The target is the flagellar secretion chaperone FliS.

Target sequence: MYGENPYNSYKQNAVFMASKEQLLLMLVDGAVKYTKIARAAILDKNTQKAHRELVRVQDIFTELMVTLDQNAGQWAKDMYKVYDFVRYELSRANIRKDIQVIDNVLPVIEQIKDTWHEADKKSKEERSRYK

Starting nanobody, numbered sequentially along the chain: QVQLVESGGGSVQAGGSLRLSCVASGDTFKIQNLGWFRQAPGKEREGVAALLRRPDVTYYADSVKGRFTVSLDNAKNTVYLQMNSLKPEDTALYYCAAGLRLDLLALRPEYYDYWGQGTQVTVSA

Computed backbone of the complex, before any changes:
Amino acid sequence: MYGENPYNSYKQNAVFMASKEQLLLMLVDGAVKYTKIARAAILDKNTQKAHRELVRVQDIFTELMVTLDQNAGQWAKDMYKVYDFVRYELSRANIRKDIQVIDNVLPVIEQIKDTWHEADKKSKEERSRYK
Amino acid sequence: QVQLVESGGGSVQAGGSLRLSCVASGDTFKIQNLGWFRQAPGKEREGVAALLRRPDVTYYADSVKGRFTVSLDNAKNTVYLQMNSLKPEDTALYYCAAGLRLDLLALRPEYYDYWGQGTQVTVSA
Repeated sequence: MYGENPYNSYKQNAVFMASKEQLLLMLVDGAVKYTKIARAAILDKNTQKAHRELVRVQDIFTELMVTLDQNAGQWAKDMYKVYDFVRYELSRANIRKDIQVIDNVLPVIEQIKDTWHEADKKSKEERSRYK
Repeated sequence: QVQLVESGGGSVQAGGSLRLSCVASGDTFKIQNLGWFRQAPGKEREGVAALLRRPDVTYYADSVKGRFTVSLDNAKNTVYLQMNSLKPEDTALYYCAAGLRLDLLALRPEYYDYWGQGTQVTVSA
């Protein structure tokens, strides 16, 4: 059995070809979800929960950066810079427990999620057209 | 409050070059997006080129990609648009715009909060 760590088990399942697109969508959906949970935790003054969720989102962006093929063109290189910047802002929000930093970056995280969902939708439509 | 002042427009023959400048003043530390837009008579305003202040990412309309270059001098709060290989269809009033929110859809005008008065670019055949 690969690892007793749930994260290691998750990563192993994500290596399967049919799940690469699903992993990406799960990561960007999670980034939005956990950022919102962290925001609520800051408002509730639950700094432990806010820390945990913001670290989780930073880890999501690290994974997005690791799996991004920067040789695929300028768009990929630009997305890498965006992911790195978002990760930096999430770290800054976490250190300061700063709602405003979160509110500035959350719309960008939502746009990243929407971008990948649109790419997936378009990809599936193209495959359906060429049966 | 942010104020934007464009300069560098003018008349040039097709194939020529122009460099537009846009000086930002006021609460410039709040600016996250900077963009160049243009509007020809009877047409809607369209995004030409834009950049995010951080991260350092640039965007170009397909019609200008490879010919135009946007850049930012942070020390001078000035954004530039270098326009090479100009064509008659580039003739338009060019606007500088600034947005206070980081926005990856940087060529869409609805996300920009402040606008300059525009500078005319005329390209003759």

All structures and binding effects here come from computation, and none has been measured.

## Trial 1

Problem: Categorise V57A+L105K by predicted effect: affinity-enhancing, affinity-reducing, or affinity-neutral.

Solution: Affinity-reducing, relative to the starting design, which stays the reference. The binder's Val57, in CDR2, rests against target Asp78 and Lys81, while its Leu105, in CDR3, grazes target Gln111. The variant cannot be placed reliably. Alanine may leave too little nonpolar surface at 57, but this trial cannot separate the mutations.

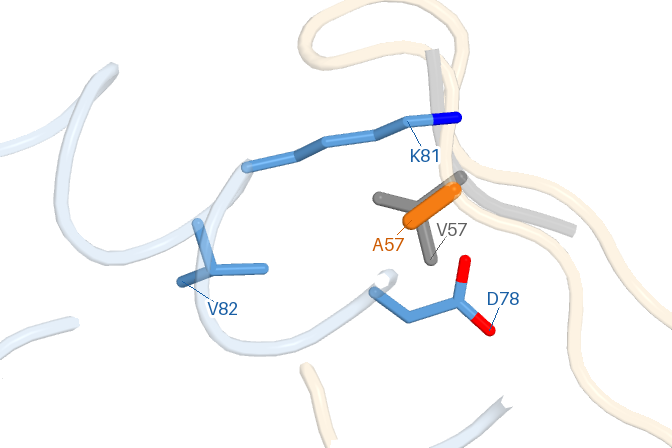
V57A near target Asp78, Lys81 and Val82, with the old side chain gray, the new one orange and target residues blue. These views use one predicted model apiece and draw its polar contacts as dashes; the discussion ignores those that don't recur across predictions.

## Trial 2

Problem: Choose one label for the modelled effect of R54T: beneficial, detrimental, or neutral.

Solution: Strongly detrimental. The binder's Arg54, in CDR2, lies against target Phe85, and with threonine no dependable binding mode emerges. Arginine's long chain and flat, charged tip suit an aromatic ring, and short, branched threonine probably cannot replace them.

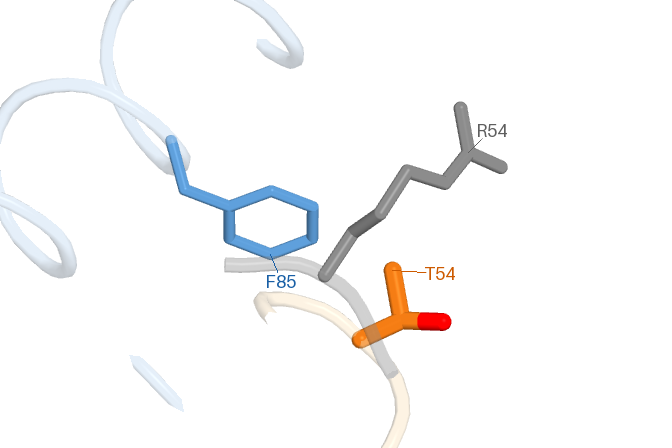
R54T beside target Phe85.

## Trial 3

Problem: Should R54S+L104Q be avoided?

Solution: Yes, predicted binding drops sharply. Besides replacing Arg54, this removes the binder's Leu104, a CDR3 residue that nestles against target Val82, Val108 and Gln111 and hydrogen-bonds to Gln111 through the backbone. The variant's placement is uncertain. Polar glutamine plausibly suits the valines poorly, though losing Arg54 could be enough.

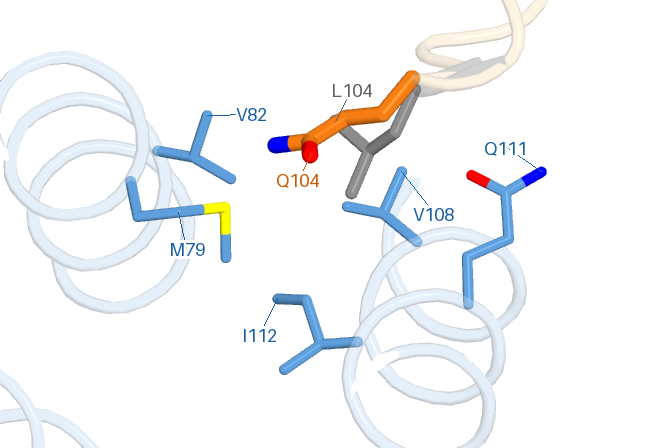
L104Q overlaid on the reference pose, with target Val82, Val108 and Gln111.

## Trial 4

Problem: Is R54I+L105H predicted to be affinity-enhancing, affinity-reducing, or affinity-neutral?

Solution: Strongly affinity-reducing. The binder gives up Arg54 at target Phe85 and Leu105 at the edge of target Gln111, and no credible complex forms. If position 54 is responsible, a hydrophobic side chain alone does not satisfy Phe85, but histidine may share the blame.

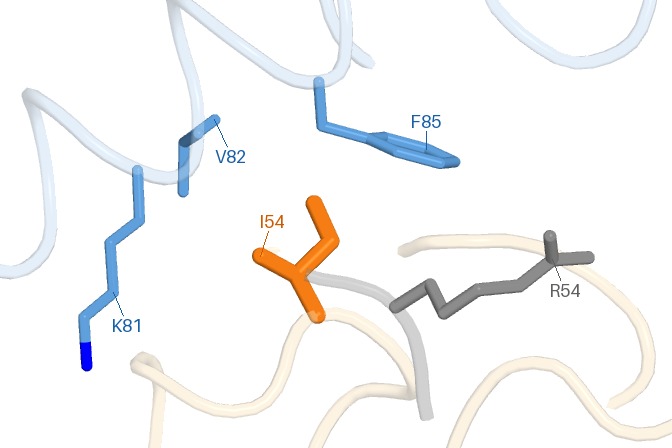
R54I overlaid on the reference pose, near target Lys81, Val82 and Phe85.

## Trial 5

Problem: Which label fits the prediction for L105K: beneficial, detrimental, or neutral?

Solution: Beneficial, and this variant becomes the reference. Where the binder's leucine only brushed target Gln111, lysine forms a salt bridge with target Glu118. A long, positive side chain seems to make better use of this peripheral position. The result also points to V57A as the liability in trial 1.

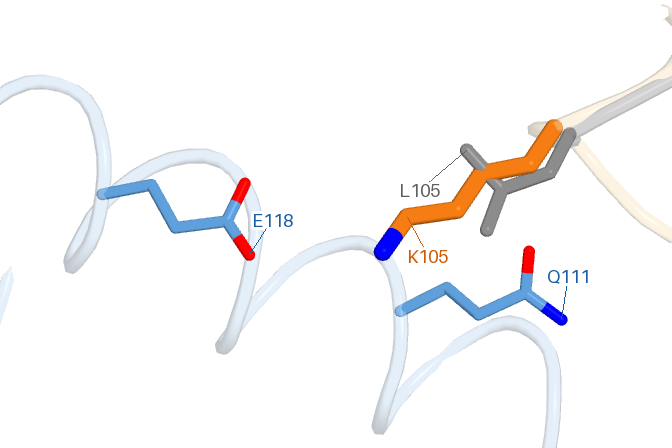
L105K with target Gln111 and Glu118.

## Trial 6

Problem: Should Q32K+D103S be avoided?

Solution: No, the pair greatly boosts predicted binding and joins L105K in the reference. Binder position 32, in CDR1, has no lasting target contact before or after. In CDR3, Ser103 keeps the hydrogen bond that Asp103 made to target Gln111, and the binder's Lys105 now settles against Gln111 too. Both mutations make the binder more positive, which may help near acidic target residues, but neither can be credited alone.

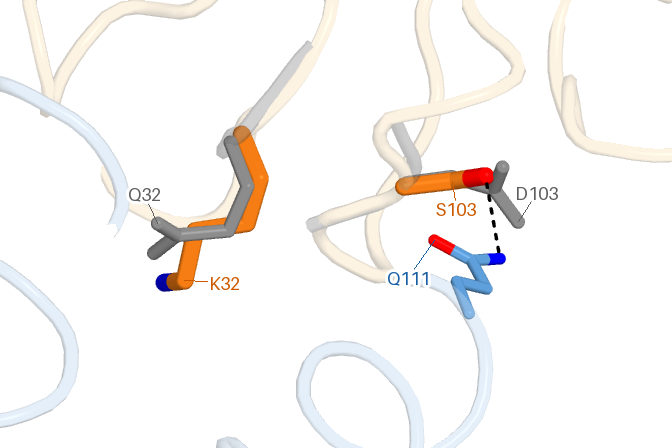
D103S and Q32K, with target Gln111.

## Trial 7

Problem: Categorise the computed effect of T58G+L104H: affinity-enhancing, affinity-reducing, or affinity-neutral.

Solution: Strongly affinity-reducing. In the reference, the binder's Thr58 skims target Asp78, and its Leu104 sits among target Val82, Val108 and Ile112. The variant finds no trustworthy position. Histidine's polar ring probably fits this greasy patch badly, and glycine may also loosen CDR2.

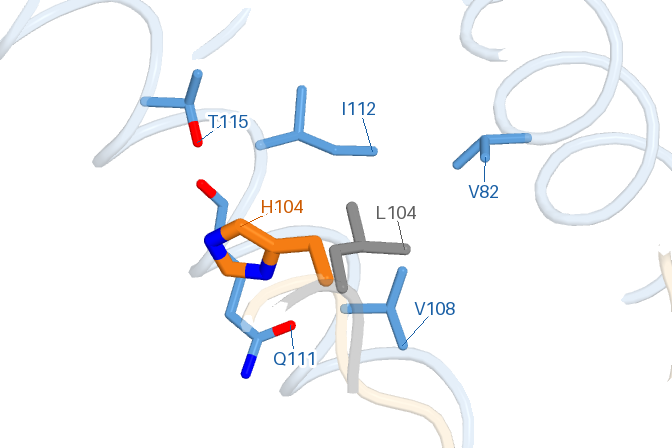
L104H overlaid on the reference pose, with target Val82, Val108, Gln111 and Ile112.

## Trial 8

Problem: Choose one label for D56S+L102G as modelled: beneficial, detrimental, or neutral.

Solution: Strongly detrimental. The binder's Asp56 makes a backbone hydrogen bond to target Lys81, and its Leu102, in CDR3, covers target Phe85 and Val108. How the variant would sit is unresolved. Serine could in principle keep a backbone bond, whereas glycine has no side chain to cover anything, so L102G is the likelier, though unproven, cause.

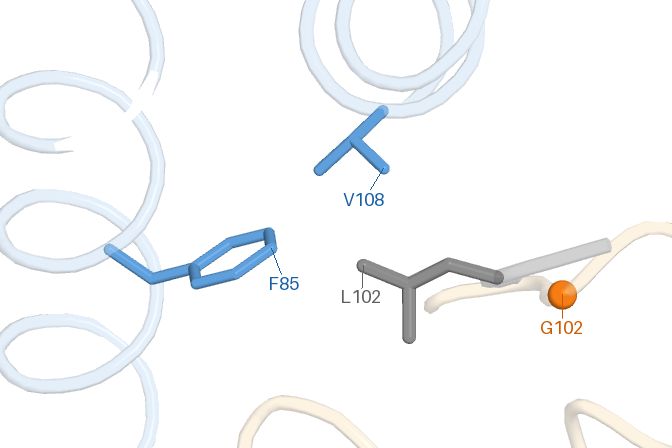
L102G beside target Phe85 and Val108.

## Trial 9

Problem: Should L102Y+Y111N be avoided?

Solution: Yes, predicted binding drops. The binder's Tyr102 still meets target Phe85 and Val108 and adds a backbone hydrogen bond to target Gln111, while the binder's own residue 111 loses its faint touch on Gln111.

Nearby, binder Ser103 loses its hydrogen bond, Leu104 shifts from target Ile112 to Gln111, and Lys105 leaves Gln111 for a salt bridge with Glu118. Either mutation may have unsettled CDR3, and the new polar contacts apparently do not compensate.

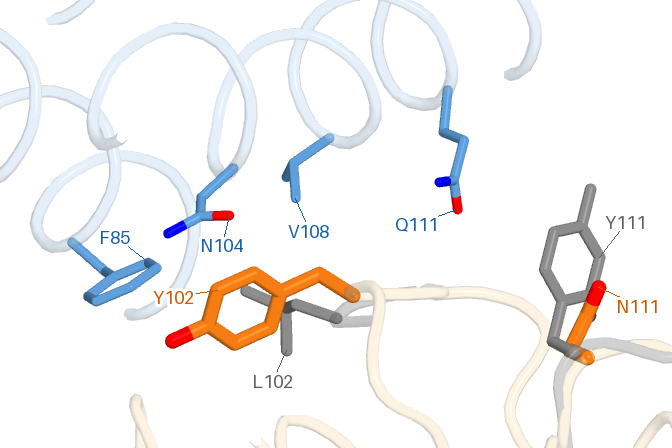
L102Y and Y111N, with target Phe85, Asn104, Val108 and Gln111.

## Trial 10

Problem: Is T58K+L102R expected to be affinity-enhancing, affinity-reducing, or affinity-neutral?

Solution: Affinity-reducing. The binder's Lys58 only grazes target Asp78, as threonine did, and its Arg102 keeps contact with target Phe85 and Val108. Binder Arg54 gains a salt bridge to target Glu89, but Leu104 trades Ile112 for Gln111 and Lys105 slips off Gln111. Placing a charge on the nonpolar patch under 102 may be the cost.

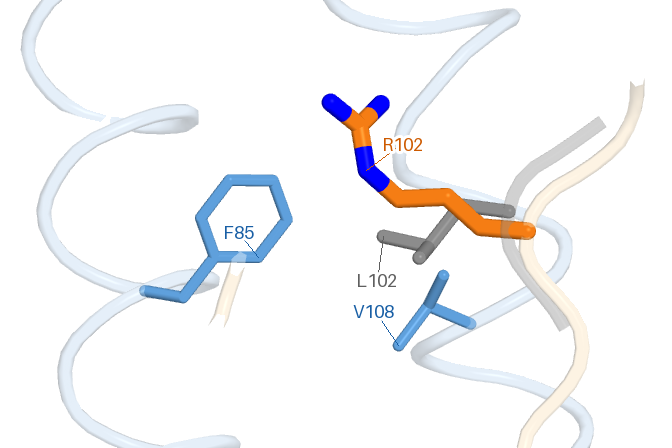
L102R beside target Phe85 and Val108.

## Trial 11

Problem: Which label fits the prediction for R53K+T58K: beneficial, detrimental, or neutral?

Solution: Beneficial, so both CDR2 mutations enter the reference. Binder position 53 makes no steady target contact with either side chain, Lys58 remains at the fringe of target Asp78, and Leu104 loses target Ile112. These contacts do not explain the gain. Since T58K is acceptable here, suspicion for trial 10 falls on L102R.

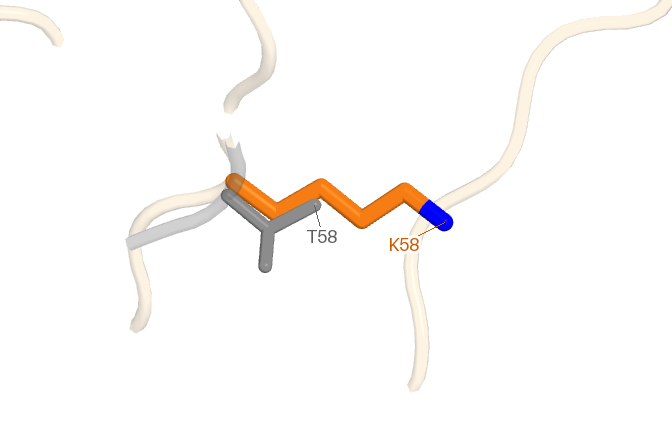
T58K, with no target residue close enough to be drawn.

## Trial 12

Problem: Should L102K be avoided?

Solution: Yes, predicted binding falls steeply. The binder's lysine still lies on target Phe85 and Val108, and its Arg54 gains a salt bridge to target Glu89, while Lys105 loses target Gln111. This lone mutation shows that touching the same residues is not enough: leucine's branched, uncharged side chain probably covers them better.

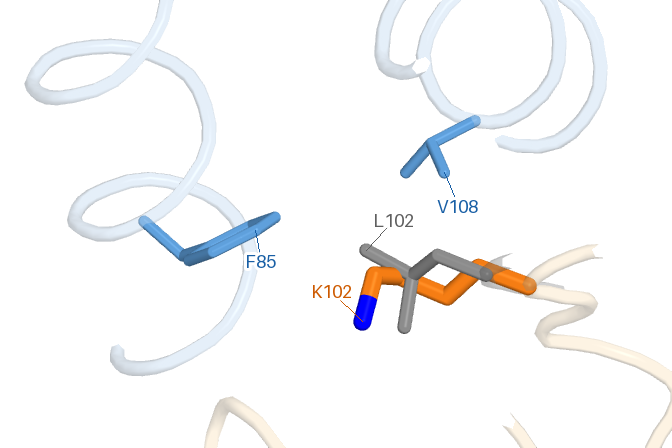
L102K beside target Phe85 and Val108.

## Trial 13

Problem: Categorise R54Y by predicted effect: affinity-enhancing, affinity-reducing, or affinity-neutral.

Solution: Strongly affinity-reducing. Tyrosine might in principle stack on target Phe85 where the binder's Arg54 lies, yet the variant has no well-defined placement. The rigid ring may not fit, or arginine's charge may matter.

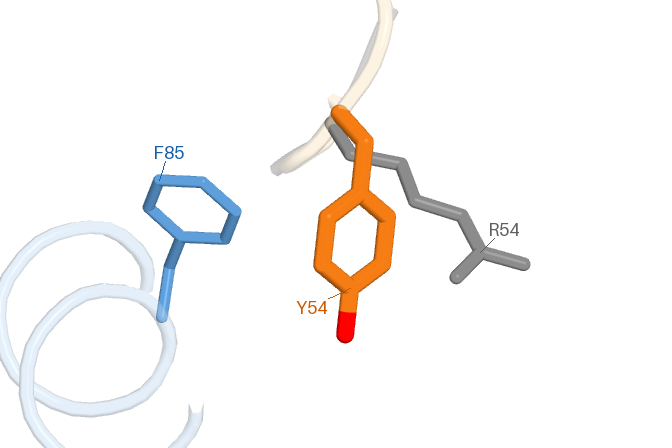
R54Y beside target Phe85.

## Trial 14

Problem: Choose one label for the modelled effect of L102E+S103Y: beneficial, detrimental, or neutral.

Solution: Strongly detrimental. The binder's Glu102 only skims target Phe85, Asn104, Pro107, Val108 and Gln111, where leucine sat firmly on Phe85 and Val108. Its Tyr103 leans on Gln111 without serine's hydrogen bond. Binder Val57 gains target Val82, but Lys105 loses Gln111. Weaker nonpolar cover and the missing bond probably both contribute.

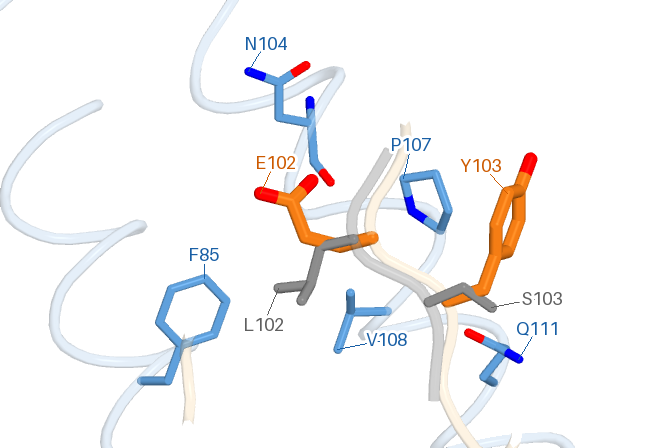
L102E and S103Y, with target Phe85, Val108 and Gln111 among the residues drawn.

## Trial 15

Problem: Should R54N+L104I be avoided?

Solution: Yes, binding is expected to weaken. The binder's Asn54 stays against target Phe85, so arginine is not strictly required for a defined complex. Its Ile104 keeps target Val82 and the backbone hydrogen bond to Gln111, but trades Val108 for contact with Gln111 and Ile112. Either the shorter side chain at 54 or the altered branching at 104 could account for the loss.

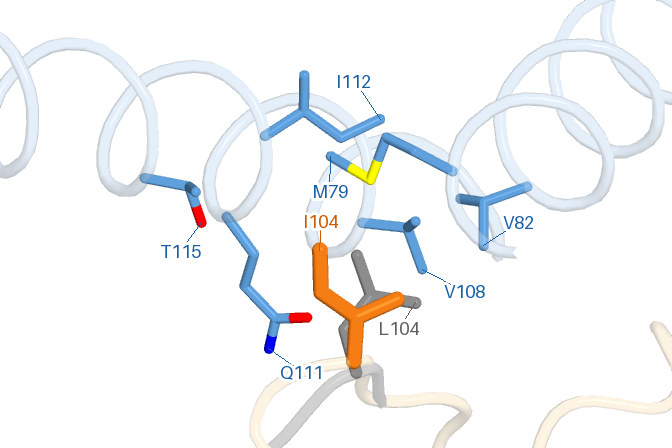
L104I among target Val82, Val108, Gln111 and Ile112.

## Trial 16

Problem: Is R54G+L104P predicted to be affinity-enhancing, affinity-reducing, or affinity-neutral?

Solution: Strongly affinity-reducing, with no reliable arrangement on the target. Glycine strips away the binder side chain that meets target Phe85. Proline constrains the backbone and lacks an amide hydrogen, so it may disrupt both Leu104's bond to target Gln111 and its fit against Val82 and Val108. Either mutation could suffice.

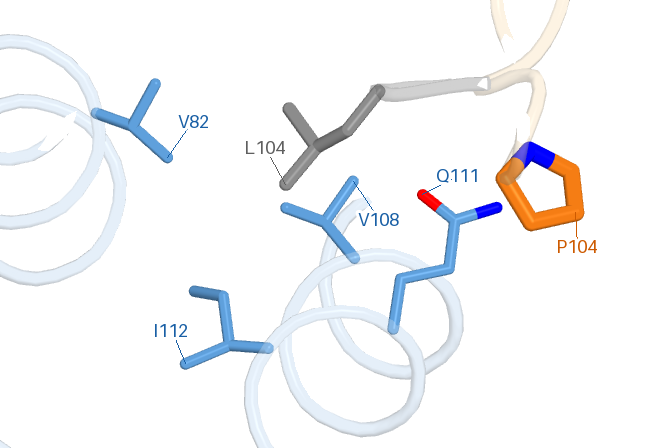
L104P overlaid on the reference pose, with target Val82, Val108, Gln111 and Ile112.

## What FliS wants from a binder

The best design comes from trial 11 and carries Q32K+R53K+T58K+D103S+L105K. It has a confidently modelled interface and is predicted to bind far better than the start.

Final sequence: QVQLVESGGGSVQAGGSLRLSCVASGDTFKIKNLGWFRQAPGKEREGVAALLKRPDVKYYADSVKGRFTVSLDNAKNTVYLQMNSLKPEDTALYYCAAGLRLSLKALRPEYYDYWGQGTQVTVSA

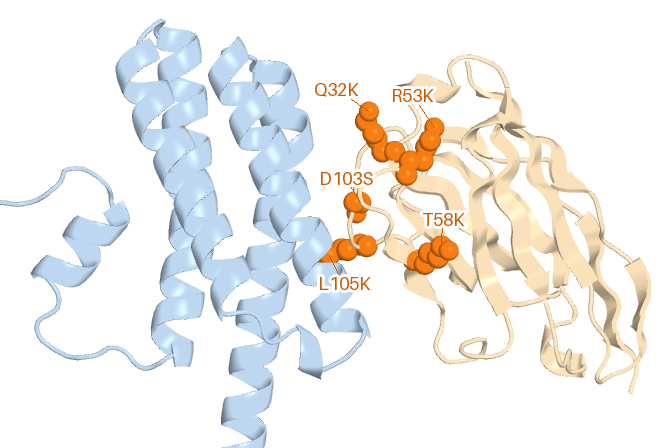
The final complex, with the target pale blue, the binder pale orange and side chains that differ from the start as orange spheres.

The predictions favor covering the helical patch around target Val82, Phe85 and Val108 with leucines at binder positions 102 and 104, the latter also making a backbone hydrogen bond to target Gln111. In CDR2, they favor Arg54 against target Phe85 and Val57 against Asp78 and Lys81. Between these, binder Pro55 rests on Lys81, Val82 and Phe85, and Asp56 bonds to Lys81 through the backbone.

At the rim, they favor a small hydrogen-bonding residue at binder 103 and lysine at 105, which lies against target Gln111 in the final design and reaches Glu118 in some others. Lysines at binder 32, 53 and 58 accompany predicted gains, though their individual roles are unknown.

The changes to avoid are replacing Arg54, shrinking Val57, putting a charge at 102, and placing polar residues or proline at 104, although several of these appear only in paired mutations. In these models, an added salt bridge does not make up for disturbing the nonpolar core.